The binder covered a surface of hydrogenase maturation factor HypA that took in the N-terminal helix, a neighbouring helix and a strand near the C-terminus. An 87-residue minibinder, it laid its opening strand and loop along that target strand and set two helices against the helical face.

Target sequence: MHELSIAMSIIDVAQEEAAQRGVQVTAVHIKVGALSGVVADALRGSFEMACCDTPLAGSKLVIEEVPAMIQCPKCGVPKPVSSIQWFCCAECGSPGHEITQGKELQVTALEVAE

Starting binder sequence: QRIPPSRRLPGDEVPNDVEEIVWVFRRLREASGGERARTRRLIRWRLGQALGVEDPAEIERYFRRALAVSGSDEALRRELREMAREQ

The predicted pose of the binder on its target:
Amino acid sequence: MHELSIAMSIIDVAQEEAAQRGVQVTAVHIKVGALSGVVADALRGSFEMACCDTPLAGSKLVIEEVPAMIQCPKCGVPKPVSSIQWFCCAECGSPGHEITQGKELQVTALEVAE
Amino acid sequence: QRIPPSRRLPGDEVPNDVEEIVWVFRRLREASGGERARTRRLIRWRLGQALGVEDPAEIERYFRRALAVSGSDEALRRELREMAREQ
């Protein structure tokens, strides 16, 4: 688990953006994929701890959890997986080889005040 | 108001727990003043969180692995030993 280093990186990005724009961050929006290896609750805890003694203290971390999807060879289009352990198409049961969604770990927006 | 960031998070593969501790310790060495105090507090919190625990054997295993990864960085190894004594 590496949620502290991710939280510190999020804070670095947010602080640099805020400083560049002359604004104060009030919330950070991120996407976390089901296959990212990041546990959302652990990341929230790490973010809260890492924000202490920074201008971001008290800022919210808004997490969008993104489900895992595969390119289903039988259906011919991206489909959700039935289980993240097996990577089988939730509709037809075929195993997939290509993950099309679920590995996201990125800041998507900052909420700011002046 | 919502703004998109102008920069992305590092997109590298996620390091294991030991690599994270070493990463944070190296950040501690670069820090000064209040940032150093903050980083030291976060390392102590992370060690408690990662181990979840009061199991001395797991704590010692964690530090032993972190020391092995630190290589010949003597200042980093000193910091790790100091933190281990505080646990």

Every structure and binding outcome here came from computation rather than experiment. Each candidate was made from the template, meaning the best design up to that point, and compared with it. All replacements were in the binder.

Per the model, Arg2→Ile probably did not alter affinity for the target. Both side chains rested against target Glu111 from the opening strand, which suggested that a positive charge added little there. The starting design remained the template.

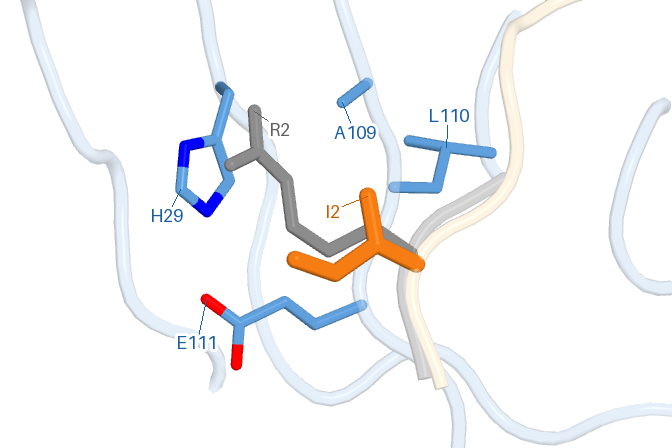
Arg2→Ile, with the old side chain gray, the new one orange, and target His29, Ala109, Leu110 and Glu111 blue. The close-ups each come from a single predicted structure, whose polar contacts are dashed; the description keeps to bonds found in a majority of the models.

The Trp45→Gln candidate's predicted binding fell far below the template's. In the binder's second helix, tryptophan had lain against target Ser46 and Met49, and the candidate could not be placed reliably. A smaller, polar glutamine presumably could not supply the broad ring surface that suits a methionine.

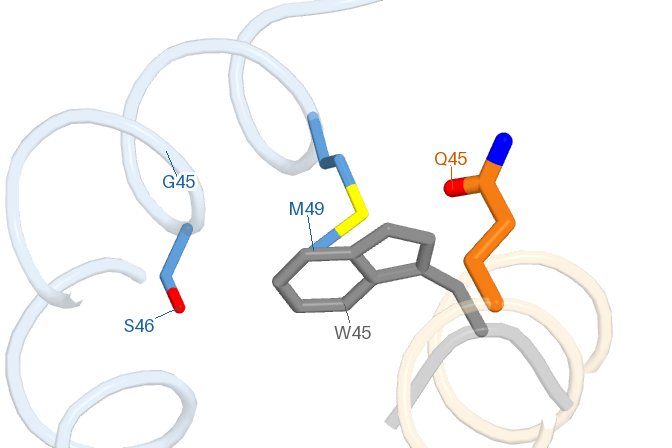
Trp45→Gln beside target Gly45, Ser46 and Met49.

Together, Arg27→His and Arg41→Val left computed affinity about the same. His27, in the first helix, kept the contact with target Met8 but lost the salt bridge to target Asp12. Arg41 had bonded to the target's Met49 and Cys52 backbone and paired with its Asp53, whereas valine only grazed Met49. Binder Trp45 gained contact with target Leu4. Either those polar links mattered little or the new packing offset their loss. Neither replacement was kept.

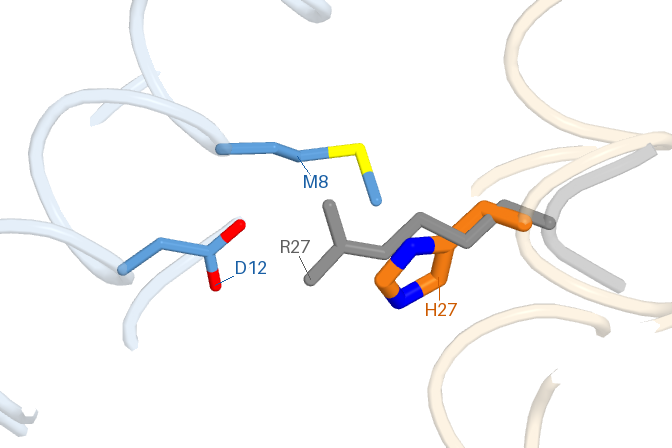
Arg27→His beside target Met8 and Asp12.

According to the model, Leu42→Arg with Arg46→Leu probably lowered affinity. Leu42 had sat among target Leu4, Met8, Met49 and Ala50, while Arg46 had touched target Leu4 and hydrogen-bonded to the backbone of target Met1. No dependable complex emerged. A charge in that nonpolar pocket was a plausible cost, though the two effects could not be separated.

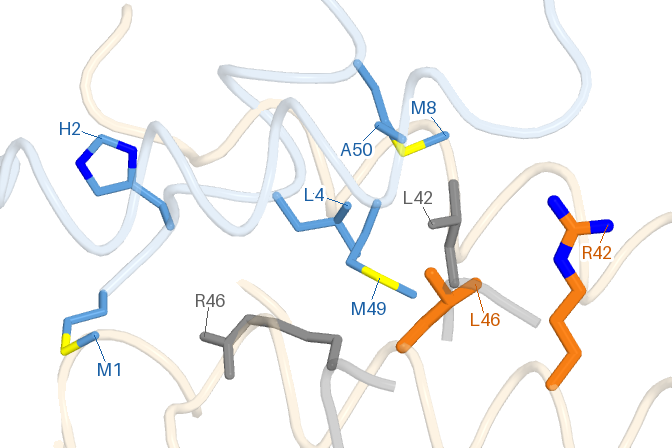
Leu42→Arg and Arg46→Leu, overlaid on the template's pose, with target Met1, Leu4, Met8 and Met49.

The candidate carrying Trp45→Tyr and Arg46→Trp greatly underperformed the template in predicted binding. It shrank the ring that had met target Ser46 and Met49, and put a rigid bulk where arginine had reached the backbone of target Met1. Its position on the target was uncertain, and either replacement could have been responsible.

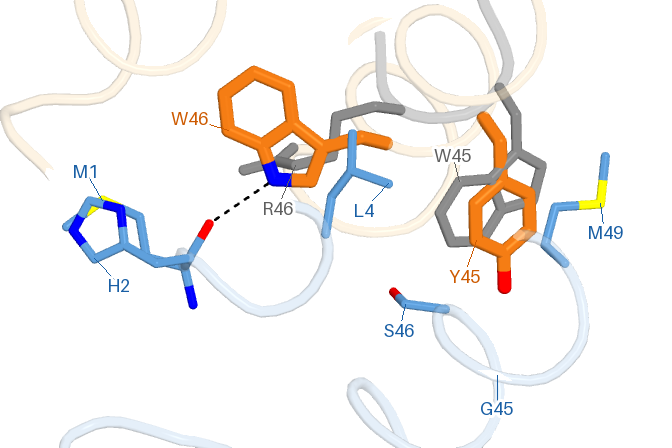
Trp45→Tyr and Arg46→Trp near target Met1, Leu4, Ser46 and Met49.

Within the binder, Arg27→Leu plus Leu42→Val sharply decreased expected affinity. Leucine could not reproduce Arg27's salt bridge to target Asp12, and valine had less reach than Leu42 toward the pocket between the target's helices. With no trustworthy bound structure, both explanations remained inferences.

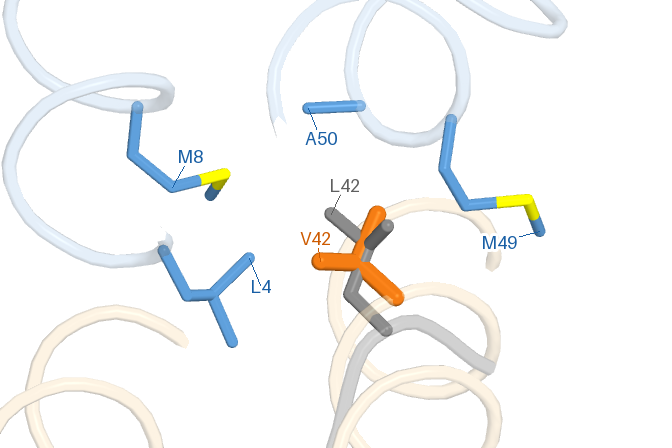
Leu42→Val among target Leu4, Met8, Met49 and Ala50.

Per the model, Val24→Trp with Arg38→Tyr probably lowered affinity a great deal. Val24 had touched target Met8, and Arg38 had hydrogen-bonded to the backbone of target Ala50 while leaning on target Thr54. The new contacts could not be established, but crowding by tryptophan and loss of the arginine's bond were both possible causes.

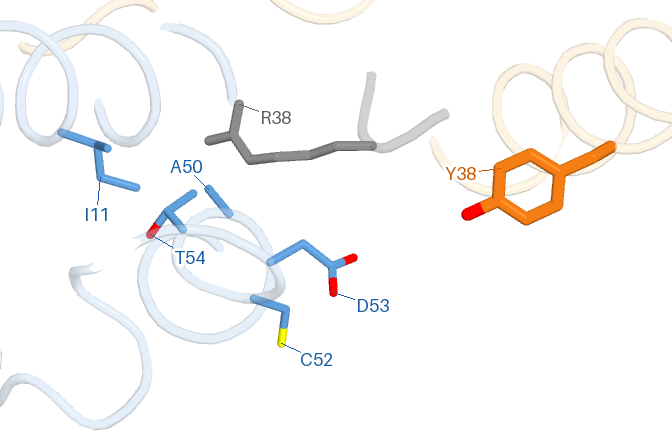
Arg38→Tyr, overlaid on the template's pose, near target Ile11, Ala50 and Thr54.

With Glu20→Gly and Arg41→Met, modelled binding trailed the template's by a wide margin. Glu20 had hydrogen-bonded to the backbone of target Glu3, Leu4 and Ser5, at the start of a helix, where exposed amide groups welcome a carboxylate. The candidate had no reliable placement. Since Arg41 had been replaced earlier without evident cost, losing this helix cap seemed the likelier cause, although it was not tested alone.

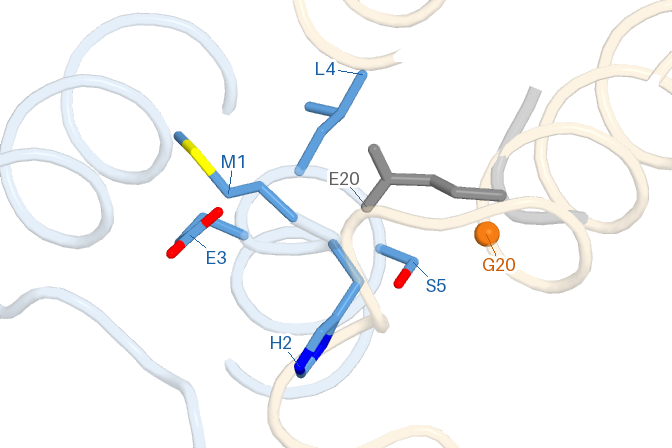
Glu20→Gly, overlaid on the template's pose, with target Met1 through Ser5.

The single replacement Leu42→His greatly decreased predicted affinity. The model found no convincing arrangement for the complex. Histidine's flat, polar ring probably matched the pocket of target Leu4, Met8, Met49 and Ala50 poorly compared with leucine's branched hydrocarbon.

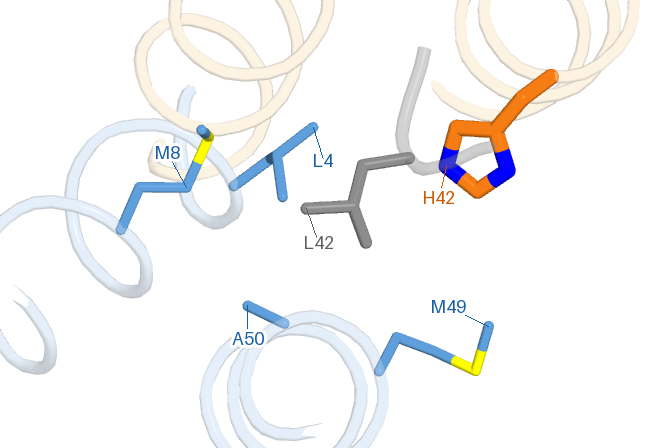
Leu42→His, overlaid on the template's pose, among target Leu4, Met8, Met49 and Ala50.

The model indicated that Asp17→Tyr with Arg38→Met probably weakened binding severely. Asp17 had rested against target Met1, where tyrosine would need more room, and a methionine side chain could not donate Arg38's hydrogen bond to target Ala50. The binding geometry was too uncertain to tell which mattered.

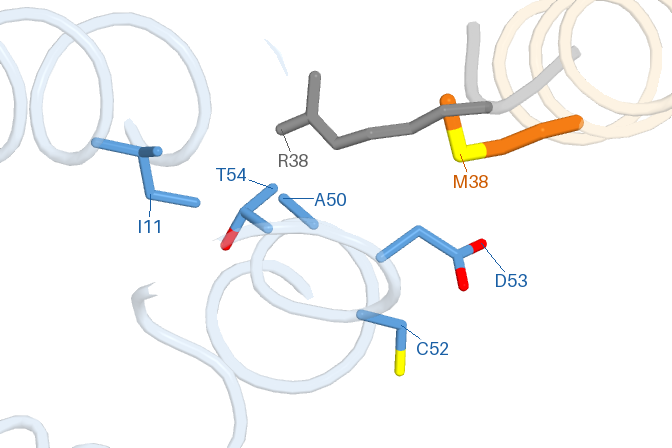
Arg38→Met, overlaid on the template's pose, near target Ala50, Cys52, Asp53 and Thr54.

The Leu42→Met candidate's computed binding fell far short of the template's. Methionine kept the nonpolar character that leucine had offered the target pocket, yet the binder could not be positioned with confidence. This suggested that the site selected for shape as well as hydrophobicity.

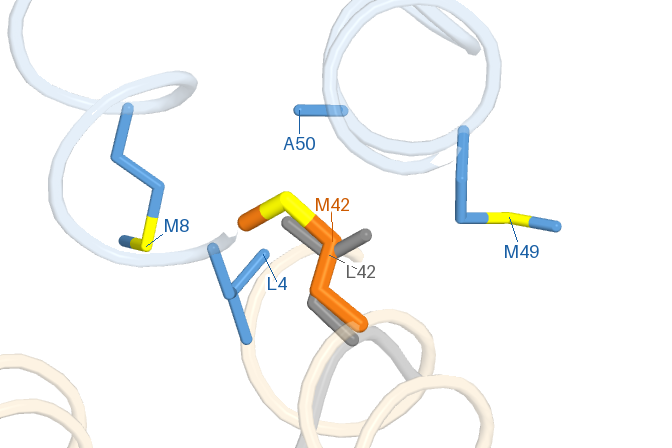
Leu42→Met among target Leu4, Met8, Met49 and Ala50.

In the binder's first helix, Arg27→Tyr decreased predicted affinity. Tyrosine stayed against target Met8 and traded the salt bridge with target Asp12 for a hydrogen bond to target Ser9. Binder Val24 gained contact with target Ser5, while binder Trp23 lost contact with target Met8. The earlier histidine candidate had given up the same salt bridge without a net penalty, so disturbed packing around the larger ring may have been the cost.

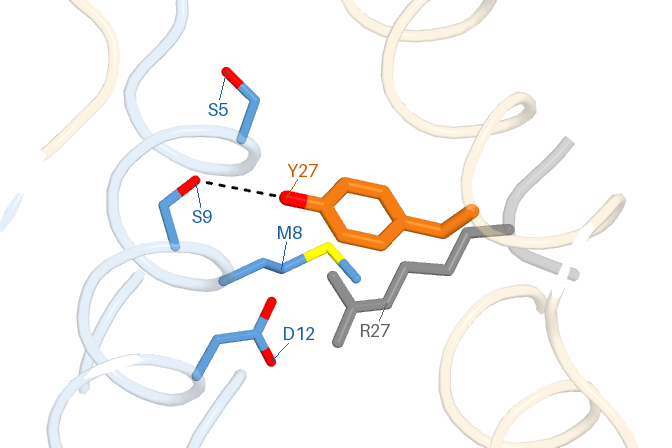
Arg27→Tyr beside target Ser5, Met8, Ser9 and Asp12.

Per the model, Leu42→Val on its own probably cut affinity steeply. No reliable structure resulted, but the shorter valine likely underfilled the space between target Leu4, Met8, Met49 and Ala50, and it also favors helices less than leucine does. This replacement was enough to account for the earlier loss in combination with Arg27→Leu.

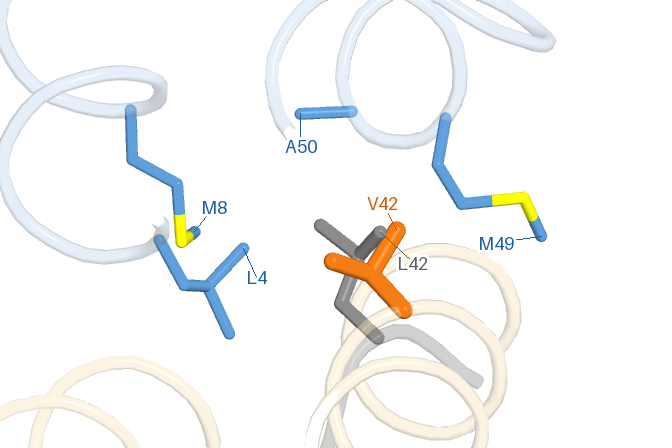
Leu42→Val with target Leu4, Met8, Met49 and Ala50.

The candidate with Pro5→Met and Arg7→Glu outperformed the template in predicted binding. In the loop after the binder's opening strand, Met5 kept proline's contacts with target Glu17, Val107 and Thr108, reached target Ala109 and Leu110, and formed a backbone hydrogen bond with Thr108. Glu7 gave up arginine's salt bridge to target Glu16, settled against target Val13 and bonded backbone to backbone with target Val107. Proline lacks an amide hydrogen, so removing it may have let the strand pairing extend, though neither replacement was tested alone. Both were carried forward in the new template.

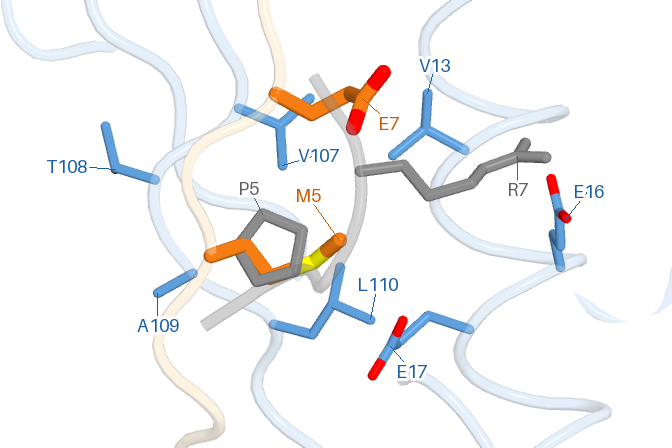
Pro5→Met and Arg7→Glu with target Val13, Glu16, Glu17 and Val107 through Leu110.

Combining Glu20→Ile with Arg46→Met greatly decreased expected affinity. Isoleucine had no carboxylate to accept hydrogen bonds from the backbone of target Glu3, Leu4 and Ser5, and Arg46 had been touching target Leu4. The complex was poorly defined. The result again fitted a role for the helix cap without isolating it.

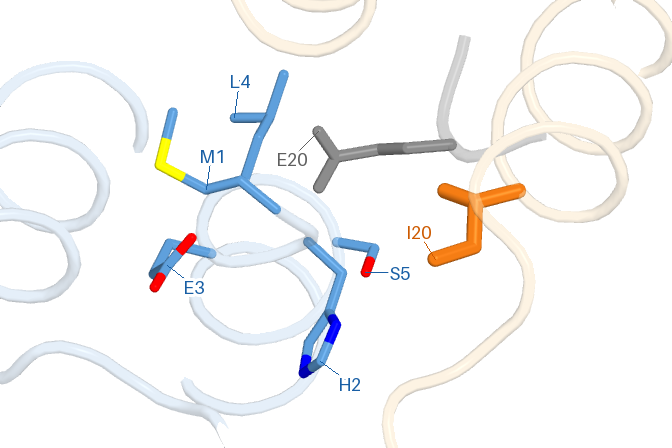
Glu20→Ile, overlaid on the template's pose, with target Met1 through Ser5.

By the model's estimate, Arg41→Ala with Arg46→Tyr probably lowered affinity by a large amount. Alanine could not keep Arg41's links to target Cys52 and Asp53, and tyrosine put a ring where Arg46 had met target Leu4. No credible placement was found. The earlier tolerance of Val41 cast some suspicion on Tyr46, but alanine need not have behaved like valine.

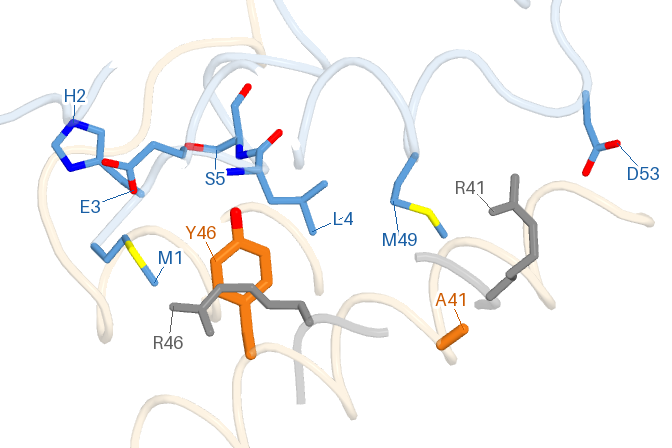
Arg41→Ala and Arg46→Tyr, overlaid on the template's pose, near target Leu4, Met49 and Asp53.

With Arg38→Met and Leu42→Gln, computed binding lagged far behind the template's. The pair removed the side chain that had bonded to the backbone of target Ala50 and offered a polar amide to the pocket leucine had filled. The bound arrangement was unresolved, but the loss agreed with the other replacements of Leu42.

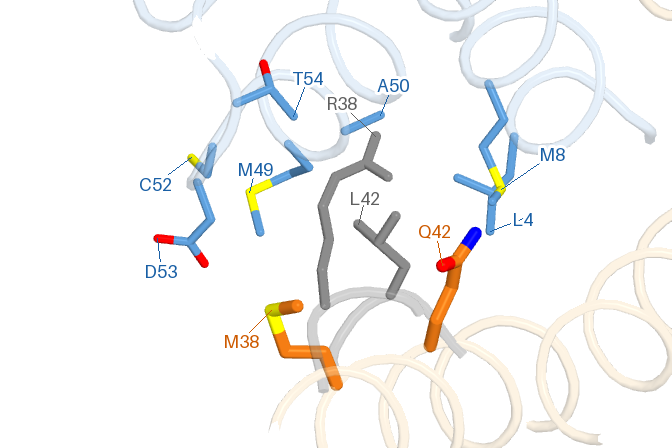
Leu42→Gln and Arg38→Met, overlaid on the template's pose, with target Leu4, Met8, Met49, Ala50 and Thr54.

At the binder's N-terminus, Gln1→Pro greatly increased predicted affinity. Proline preserved the backbone hydrogen bond and packing with target Val112 and added contact with target Glu114. Elsewhere, binder Trp45 gained contact with target Leu4, and binder Asp17 lost a hydrogen bond to the backbone of target Met1. The ring may have steadied the end of the strand, although these modest shifts did not fully explain so large a gain. This candidate became the template.

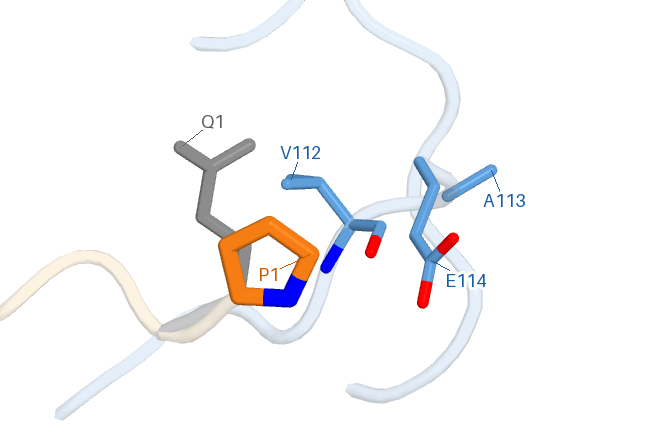
Gln1→Pro beside target Val112, Ala113 and Glu114.

Per the model, Leu42→Phe probably lowered affinity sharply. Like leucine, phenylalanine touched target Leu4, Met8, Met49 and Ala50, but binder Arg41 lost its hydrogen bonds to the backbone of target Met49 and Cys52. Those bonds had seemed dispensable earlier, so their loss was perhaps a sign that the larger ring strained the fit of the helix.

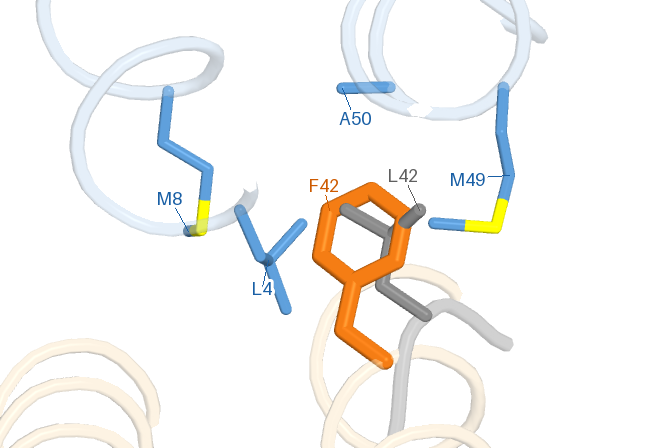
Leu42→Phe among target Leu4, Met8, Met49 and Ala50.

The best design overall carried Gln1→Pro, Pro5→Met and Arg7→Glu. Its interface was modelled with confidence, and its predicted binding was far better than the starting design's.

Final binder sequence: PRIPMSERLPGDEVPNDVEEIVWVFRRLREASGGERARTRRLIRWRLGQALGVEDPAEIERYFRRALAVSGSDEALRRELREMAREQ

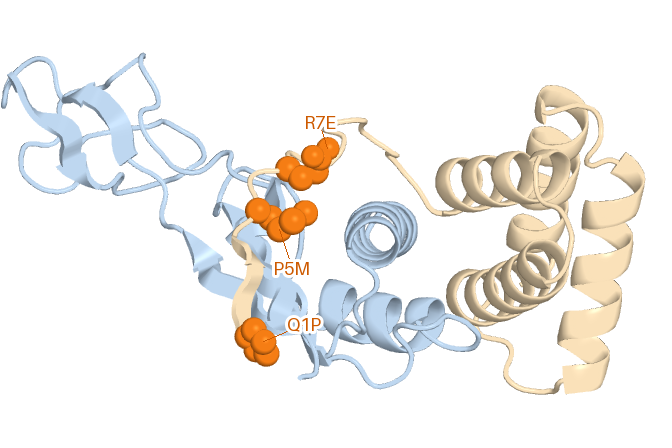
The whole final complex, with the target pale blue, the binder pale orange, and the side chains from Gln1→Pro, Pro5→Met and Arg7→Glu as orange spheres.

Taken together, the predictions favored a binder that paired its backbone along the target strand from Leu105 to Val112. Binder Pro1, Ile3, Met5 and Leu9 supplied nonpolar packing there, and Glu7 joined the pairing. Both gains arose in this segment, with proline favored at the very tip and, less certainly, a backbone amide free to bond at binder position 5.

On the helical face, the predictions favored leucine specifically at binder position 42, since smaller, larger, unbranched and polar substitutes all fared worse. They also preferred tryptophan at 45 and arginine over tyrosine at 27. Evidence from paired replacements alone supported keeping the binder's capping Glu20, small Asp17 and Val24, and long, basic Arg38 and Arg46. Binder position 2 appeared tolerant, and individual salt bridges seemed expendable. The changes to avoid were those that reshaped the packing around target Leu4, Met8 and Met49 or, probably, uncapped the target's first helix.